The binder covers a mixed surface on repressor protein C2 from Gammaproteobacteria, where hydrophobic side chains from strands and short helices lie among acidic loops. The binder is a 63-residue minibinder with two helices, the second supplying most of the starting contacts. All structures and binding changes here are computational predictions, not observations.

Target sequence: MNAHWLATGDGEIGLGVGNVEVGPDIKGRIPLINWVQAGDWTEIAEGFAHEDAEEWREVTGKAHEGCFALRVKGDSMENPSGKKSIPEGAVIVVDPELPYSSGSLVVARLDDSKEATFKQLVIDGEQKYLKPLNPQYPAIPINGNCTIIGVVRQAIIDFW

Starting binder: SEGLSEEERLARMRELRQRMRELRERARGARLTDEEEAEYQAAMMALFRAYMRLLYERARARQ

This is the structural model for those sequences.
Amino acid sequence: MNAHWLATGDGEIGLGVGNVEVGPDIKGRIPLINWVQAGDWTEIAEGFAHEDAEEWREVTGKAHEGCFALRVKGDSMENPSGKKSIPEGAVIVVDPELPYSSGSLVVARLDDSKEATFKQLVIDGEQKYLKPLNPQYPAIPINGNCTIIGVVRQAIIDFW
Amino acid sequence: SEGLSEEERLARMRELRQRMRELRERARGARLTDEEEAEYQAAMMALFRAYMRLLYERARARQ
Repeated sequence: MNAHWLATGDGEIGLGVGNVEVGPDIKGRIPLINWVQAGDWTEIAEGFAHEDAEEWREVTGKAHEGCFALRVKGDSMENPSGKKSIPEGAVIVVDPELPYSSGSLVVARLDDSKEATFKQLVIDGEQKYLKPLNPQYPAIPINGNCTIIGVVRQAIIDFW
Repeated sequence: SEGLSEEERLARMRELRQRMRELRERARGARLTDEEEAEYQAAMMALFRAYMRLLYERARARQ
């Protein structure tokens, strides 16, 4: 089955699977990593070669080296009545090079967390929050260190 | 960062991690100043970018 990405402005039809027996073709692909790999950077510098990506995902549009993907866990970013709703299991494409502002969907690391988190950044005067799109979850005030790892460019929902 | 060997990239990553540790150790649990926080976040992002580059380089080497 082919996944199609509506994009970004570069011709929208993606074909194929990035999977090969010997090793993946990385052109047009980004690494799918887990939430610990995105958030626990002290292990990255001490880690072994087995800290590879779970897989390499084909993408279309404006992906570049440095982008990565994460699979959404939980429903904190689901908002069926809103214009933005990213369900559990979706794959988000994260760009560490994009500037962020209030309203950006971000992957961030809060102080002392070993995992990154996916939320909406909200800046209201002097107060900053990581806000779930799902209104059943509370916003998380940023009262200490928060590192924005990257801005989410795409959310991709595979039905198979 | 471009053109680094894998060994050089790993060494840079260790240096960045060491700098991050030093910033936290100097603070001894106290809140970092705005300048120290900016340096810490810049080092964290540099480390993450180096990690991403390492993933891409290893994937290319397998081809």

Each round makes replacements in the best design so far and is judged against it.

With the starting design as the baseline, F48E with Q63Y is predicted to lower affinity sharply. Binder Phe48 lies against target Ile33, Ala38, Trp41, Phe68 and Ile149, whereas binder Gln63 only grazes a loop. The variant cannot be placed reliably, but putting a charge in that hydrophobic patch is the likelier cause.

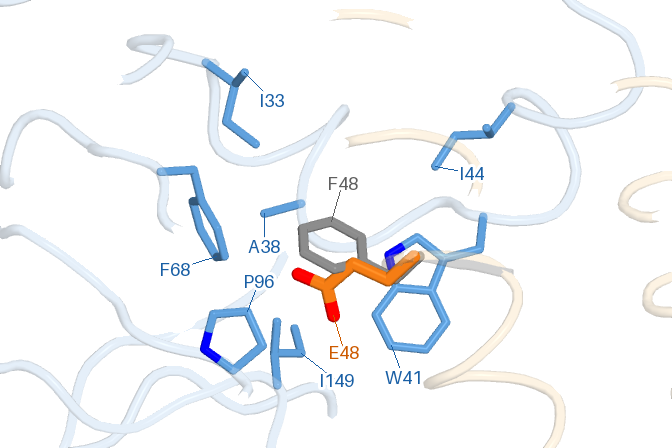
F48E, overlaid on the earlier pose near target Ile33, Trp41, Phe68 and Ile149, with the old side chain gray, the new one orange and target residues blue. Here and below, any dashes link polar atoms that lie close in one sampled model; some don't hold up in repeat predictions, and the text doesn't count them.

With R53I and R62Y in place, the binder is expected to bind worse. Its Arg53 only brushes target Glu65, while its Arg62 forms a salt bridge with target Asp52. Tyrosine cannot preserve that charge pair, though the new pose is too uncertain to establish a cause.

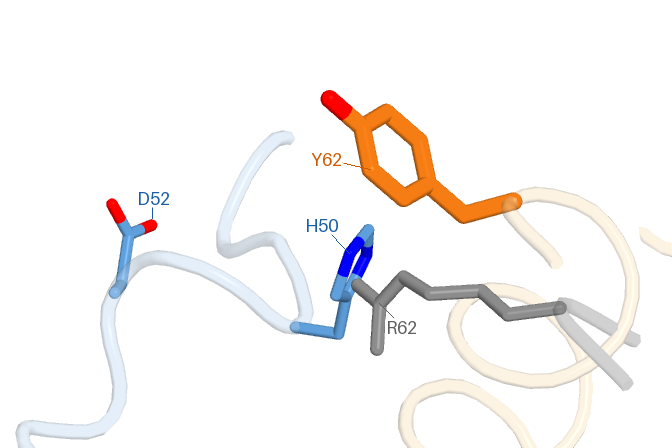
R62Y beside target His50 and Asp52.

For E37L with M44E, predicted binding is up. Binder Met44 rests on target Trp41 and Arg109; glutamate instead forms a salt bridge with Arg109 and hydrogen-bonds to target Thr147, which may outweigh its closeness to the acidic Asp40. Binder Leu37 still touches target Asn145 but loses the hydrogen bond. Both replacements are carried forward.

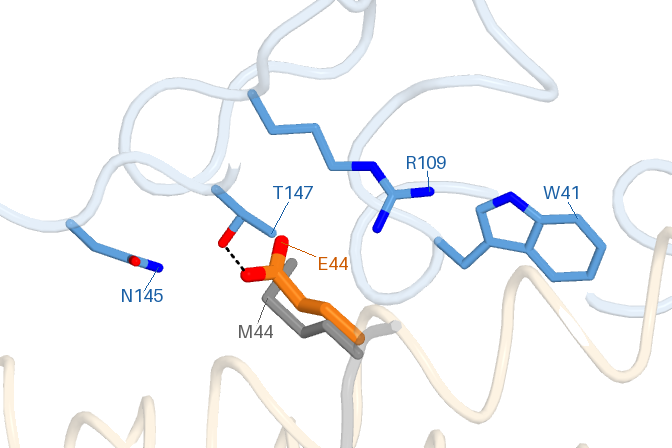
M44E among target Trp41, Arg109, Asn145 and Thr147.

Against this new baseline, F48V with Y51F lowers predicted affinity greatly. Valine shrinks the side chain facing target Ile33, Phe68 and Ile149, and phenylalanine lacks the hydroxyl of binder Tyr51, which hydrogen-bonds to target Gln37 and the Glu51 backbone. No dependable pose emerges, and the two effects cannot be separated.

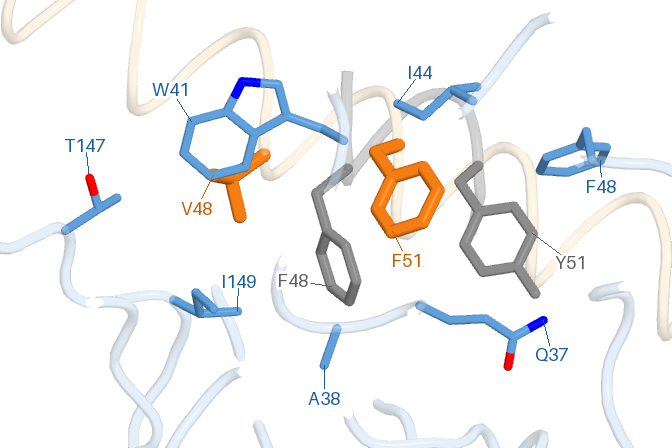
Y51F and F48V near target Gln37, Trp41 and Ile149.

Given E22A and M45Q, the binder is modelled to bind far worse. Its position 22 has no lasting contact either way. Binder Met45 lies on target Thr147 and Ile149, and the glutamine finds no steady partner here, so lost packing may contribute.

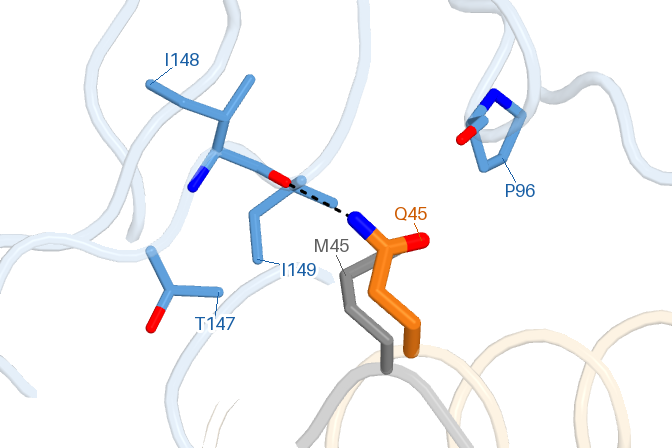
M45Q near target Pro96, Thr147, Ile148 and Ile149.

The call for F48V with M52I is that predicted binding rises. Binder Val48 gives up target Ile33 and Phe68 but touches Trp41 and Ile149, while binder Ile52 keeps methionine's contacts with target Gly66 and Phe68. Since F48V also appeared in a much poorer variant, its effect seems to depend on its neighbors, and these branched side chains may fit well together. Both are kept.

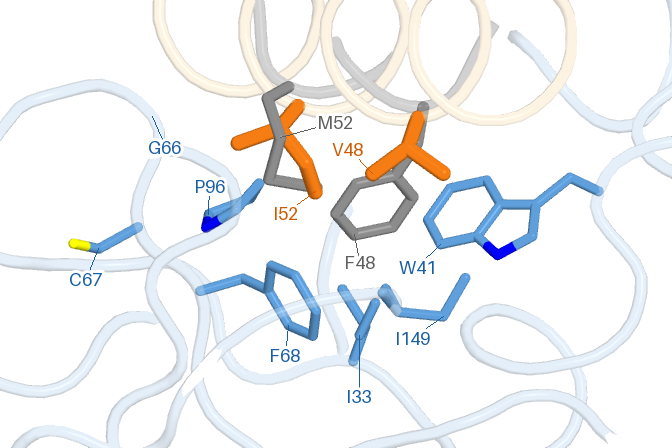
F48V and M52I facing target Trp41, Gly66, Phe68 and Ile149.

Relative to that design, R24K with R58K keeps predicted affinity near baseline. Binder Lys24 retains the salt bridge to target Asp111, and Lys58 moves a backbone hydrogen bond from target Ala49 to His50. Either basic residue seems to serve, and the best design so far stands.

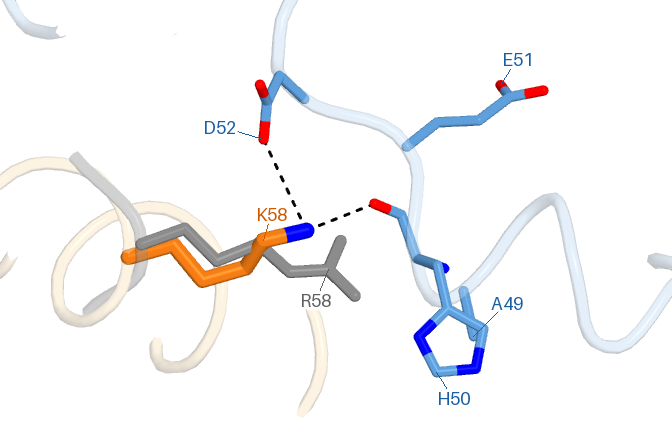
R58K beside target Ala49, His50, Glu51 and Asp52.

With R14H and Y56W in place, the binder is expected to bind worse. Its His14 loses arginine's salt bridge to target Glu46. At binder position 56, tryptophan adds contact with target Ile26, Arg29 and Ile30 but drops tyrosine's hydrogen bond to the Cys67 backbone. Extra surface apparently does not repay the lost polar interactions.

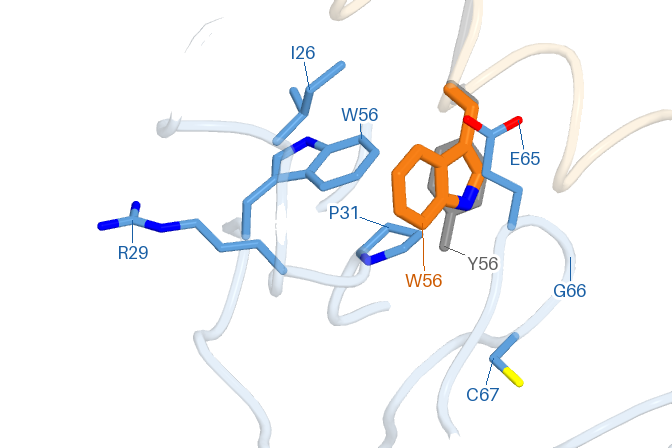
Y56W among target Ile26, Arg29, Pro31, Trp56 and Cys67.

For E6T, Y40Q, M45Y and V48M together, predicted binding is down. Binder Tyr45 leaves target Thr147 and Ile149 for Pro96, which binder Met48 also reaches. Binder Gln40 gains a hydrogen bond to target Asn145, and Thr6 has no regular contact. The larger residues may fit less well, but none is tested alone.

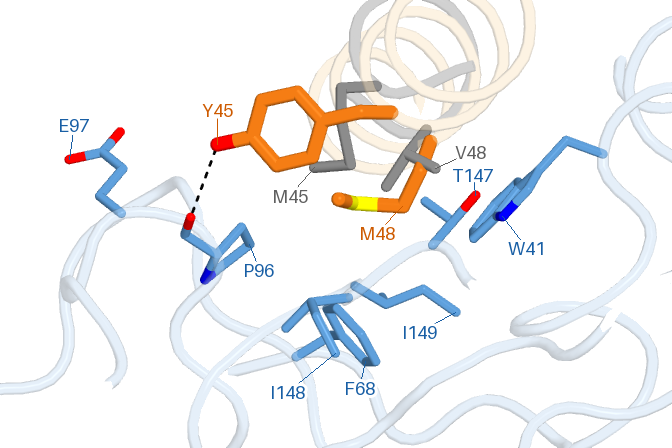
M45Y and V48M near target Trp41, Pro96, Thr147 and Ile149.

Taking the best design so far as the baseline, R14D, L37F, E44D and R58W lower predicted affinity. Binder Asp44 keeps the bonds to target Arg109 and Thr147 but no longer lies against Trp41. Binder Phe37 settles on target Gly144 and Asn145, and Trp58 trades a backbone hydrogen bond for packing. The binder's salt bridges to target Glu46, Glu97 and Asp111 disappear, which may explain the decline.

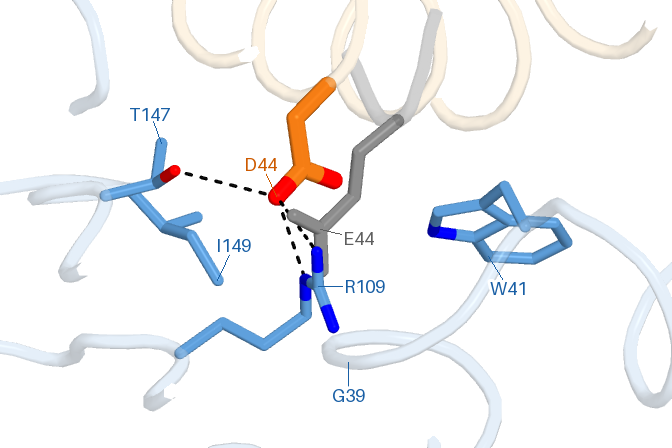
E44D near target Trp41, Arg109 and Thr147.

Carrying R17S and Y51Q, the binder is predicted to bind about the same. Its Ser17 makes a backbone hydrogen bond to target Thr42 instead of Ile44. Its Gln51 still touches target Trp41 but loses tyrosine's hydrogen bonds, suggesting these are dispensable here. Neither replacement is kept.

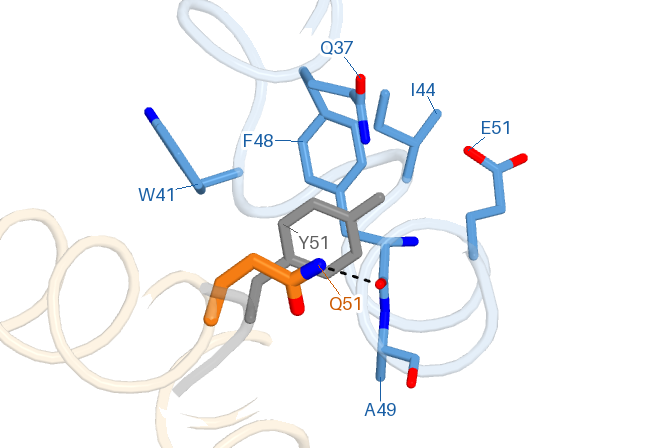
Y51Q near target Gln37, Trp41, Ile44 and Glu51.

The call for V48N with A59P is a steep fall in predicted binding. Binder Asn48 only skims target Ala38 and Ile149, and Pro59 loses alanine's contact with target Trp56. A polar amide suits a hydrophobic patch poorly and proline disrupts helices, so either could be responsible.

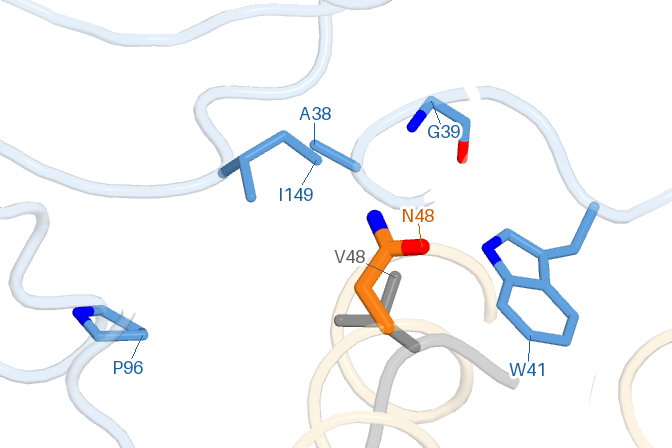
V48N near target Ala38, Trp41 and Ile149.

Compared with the best design so far, Y56T with A59L reduces predicted affinity. Binder Thr56 hardly reaches target Pro31 and Trp56 and loses the Cys67 backbone bond. Binder Leu59 adds contact with target Ala53, apparently too little to make up for the tyrosine.

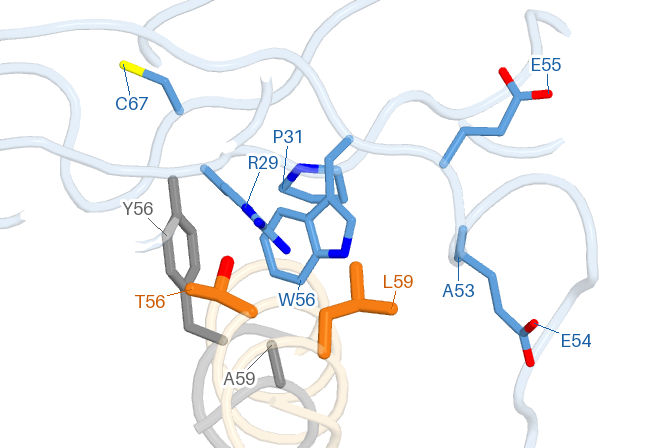
Y56T and A59L near target Pro31, Ala53, Trp56 and Cys67.

With E7A and M45Q in place, the binder is expected to bind much as before. Its position 7 stays out of contact. This time binder Gln45 touches target Thr147 and hydrogen-bonds to the Ile148 backbone, perhaps offsetting the lost Ile149 contact. Glutamine can thus be tolerated here, though neither replacement is retained.

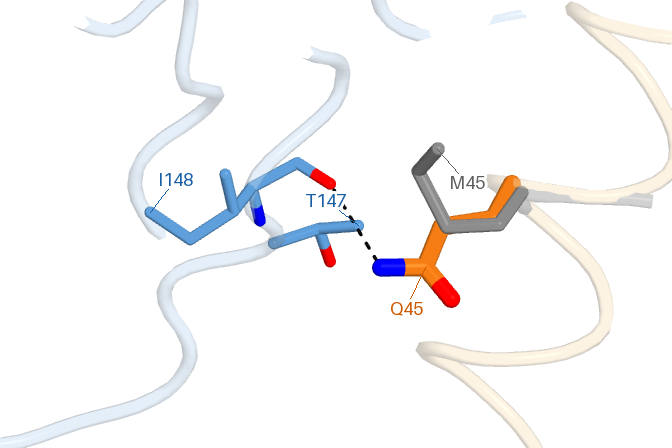
M45Q beside target Thr147 and Ile148, with the old binder overlaid on the new pose.

For R24K with R62T, predicted binding is flat, and the design stays as it is. Binder Lys24 pairs with target Asp112 as well as Asp111, while Thr62 gives up the salt bridge to target Asp52. Gain and loss may cancel, or both may be minor.

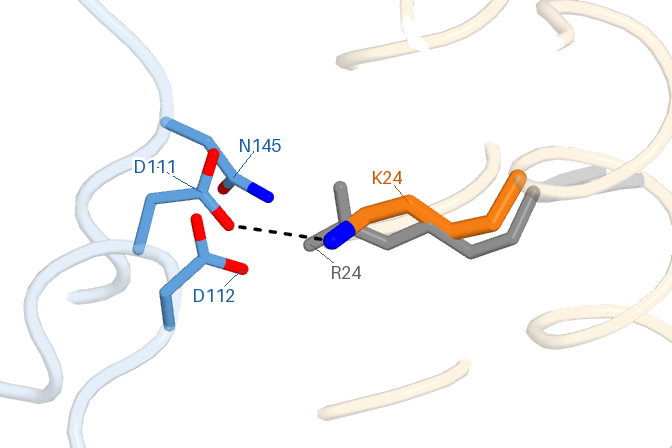
R24K near target Asp111 and Asp112.

From the same baseline, Q41E with E44Y lowers predicted affinity. Binder Glu41 loses glutamine's hydrogen bond to the target Cys146 backbone. Binder Tyr44 forms hydrogen bonds to target Ala38, Gly39 and Trp41, but sacrifices the Arg109 salt bridge and the Thr147 hydrogen bond. The original polar pairings seem to be worth more.

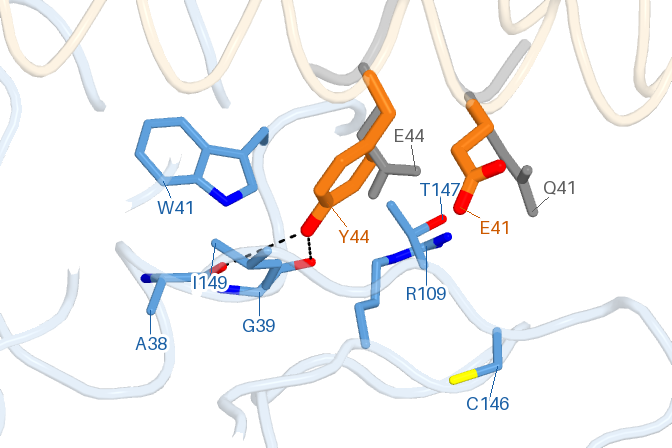
E44Y and Q41E near target Trp41, Arg109, Cys146 and Thr147.

With R12Y, M45Q, A46E and Y51F in place, the binder is predicted to bind better. Its Gln45 again bonds to the target Ile148 backbone, and its Phe51 lies against target Gln37, Trp41 and Glu51 without tyrosine's hydrogen bonds. Binder Tyr12 and Glu46 make no persistent contact, yet the first helix now meets target Phe48 and Ala49 through Leu10 and Met13. That shift may help, but no single replacement can be credited. All four are kept.

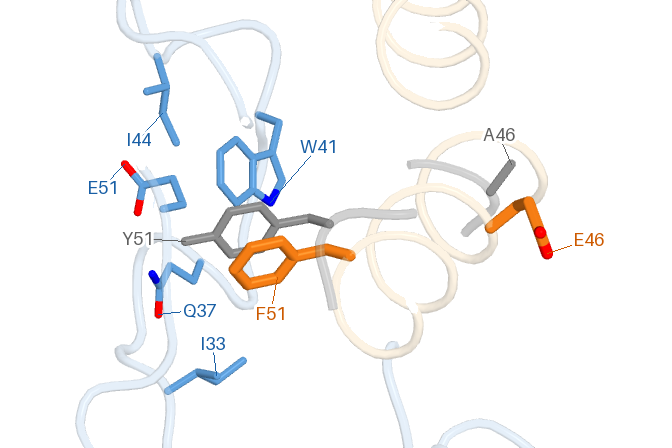
Y51F and A46E, with target Gln37, Trp41, Ile44 and Glu51.

This is the best design overall, combining R12Y, E37L, M44E, M45Q, A46E, F48V, Y51F and M52I. Its modelled interface is confident, and its predicted binding is far better than the starting design's.

Final binder: SEGLSEEERLAYMRELRQRMRELRERARGARLTDEELAEYQAAEQELVRAFIRLLYERARARQ

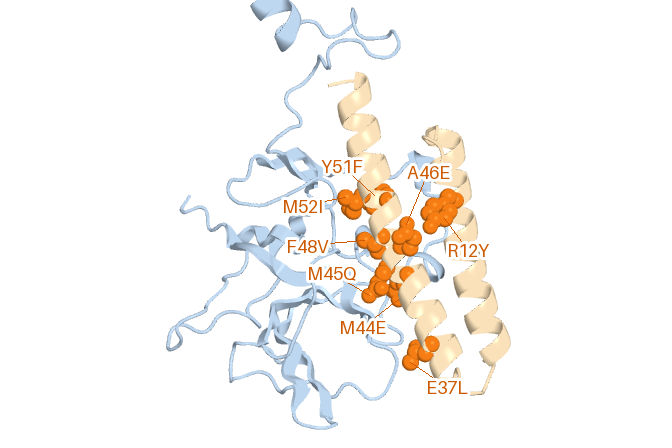
The final complex, with the target pale blue, the binder pale orange and side chains that differ from the start as orange spheres.

The predictions favor a binder whose second helix covers the target's hydrophobic patch and meets polar partners on either side. Binder positions 48 and 52 suit compact hydrophobic residues, valine and isoleucine together, facing target Ile149, Ile33 and Phe68. Position 51 accommodates phenylalanine against target Trp41 in that setting. On one side, the favored binder residues are Glu44 for target Arg109 and Thr147, Gln41 for the Cys146 backbone and, depending on context, Gln45 for the Ile148 backbone. On the other, binder Tyr56 combines ring contact with target Pro31 and Trp56 with a hydrogen bond to the Cys67 backbone.

The same predictions argue against charged or polar residues at binder position 48, proline at 59, and replacing Tyr56 or Glu44 with something larger or smaller. These lessons come from combined replacements, and F48V, M45Q and Y51F each appear in both better and far worse variants, so a side chain is best judged together with the rest of the design.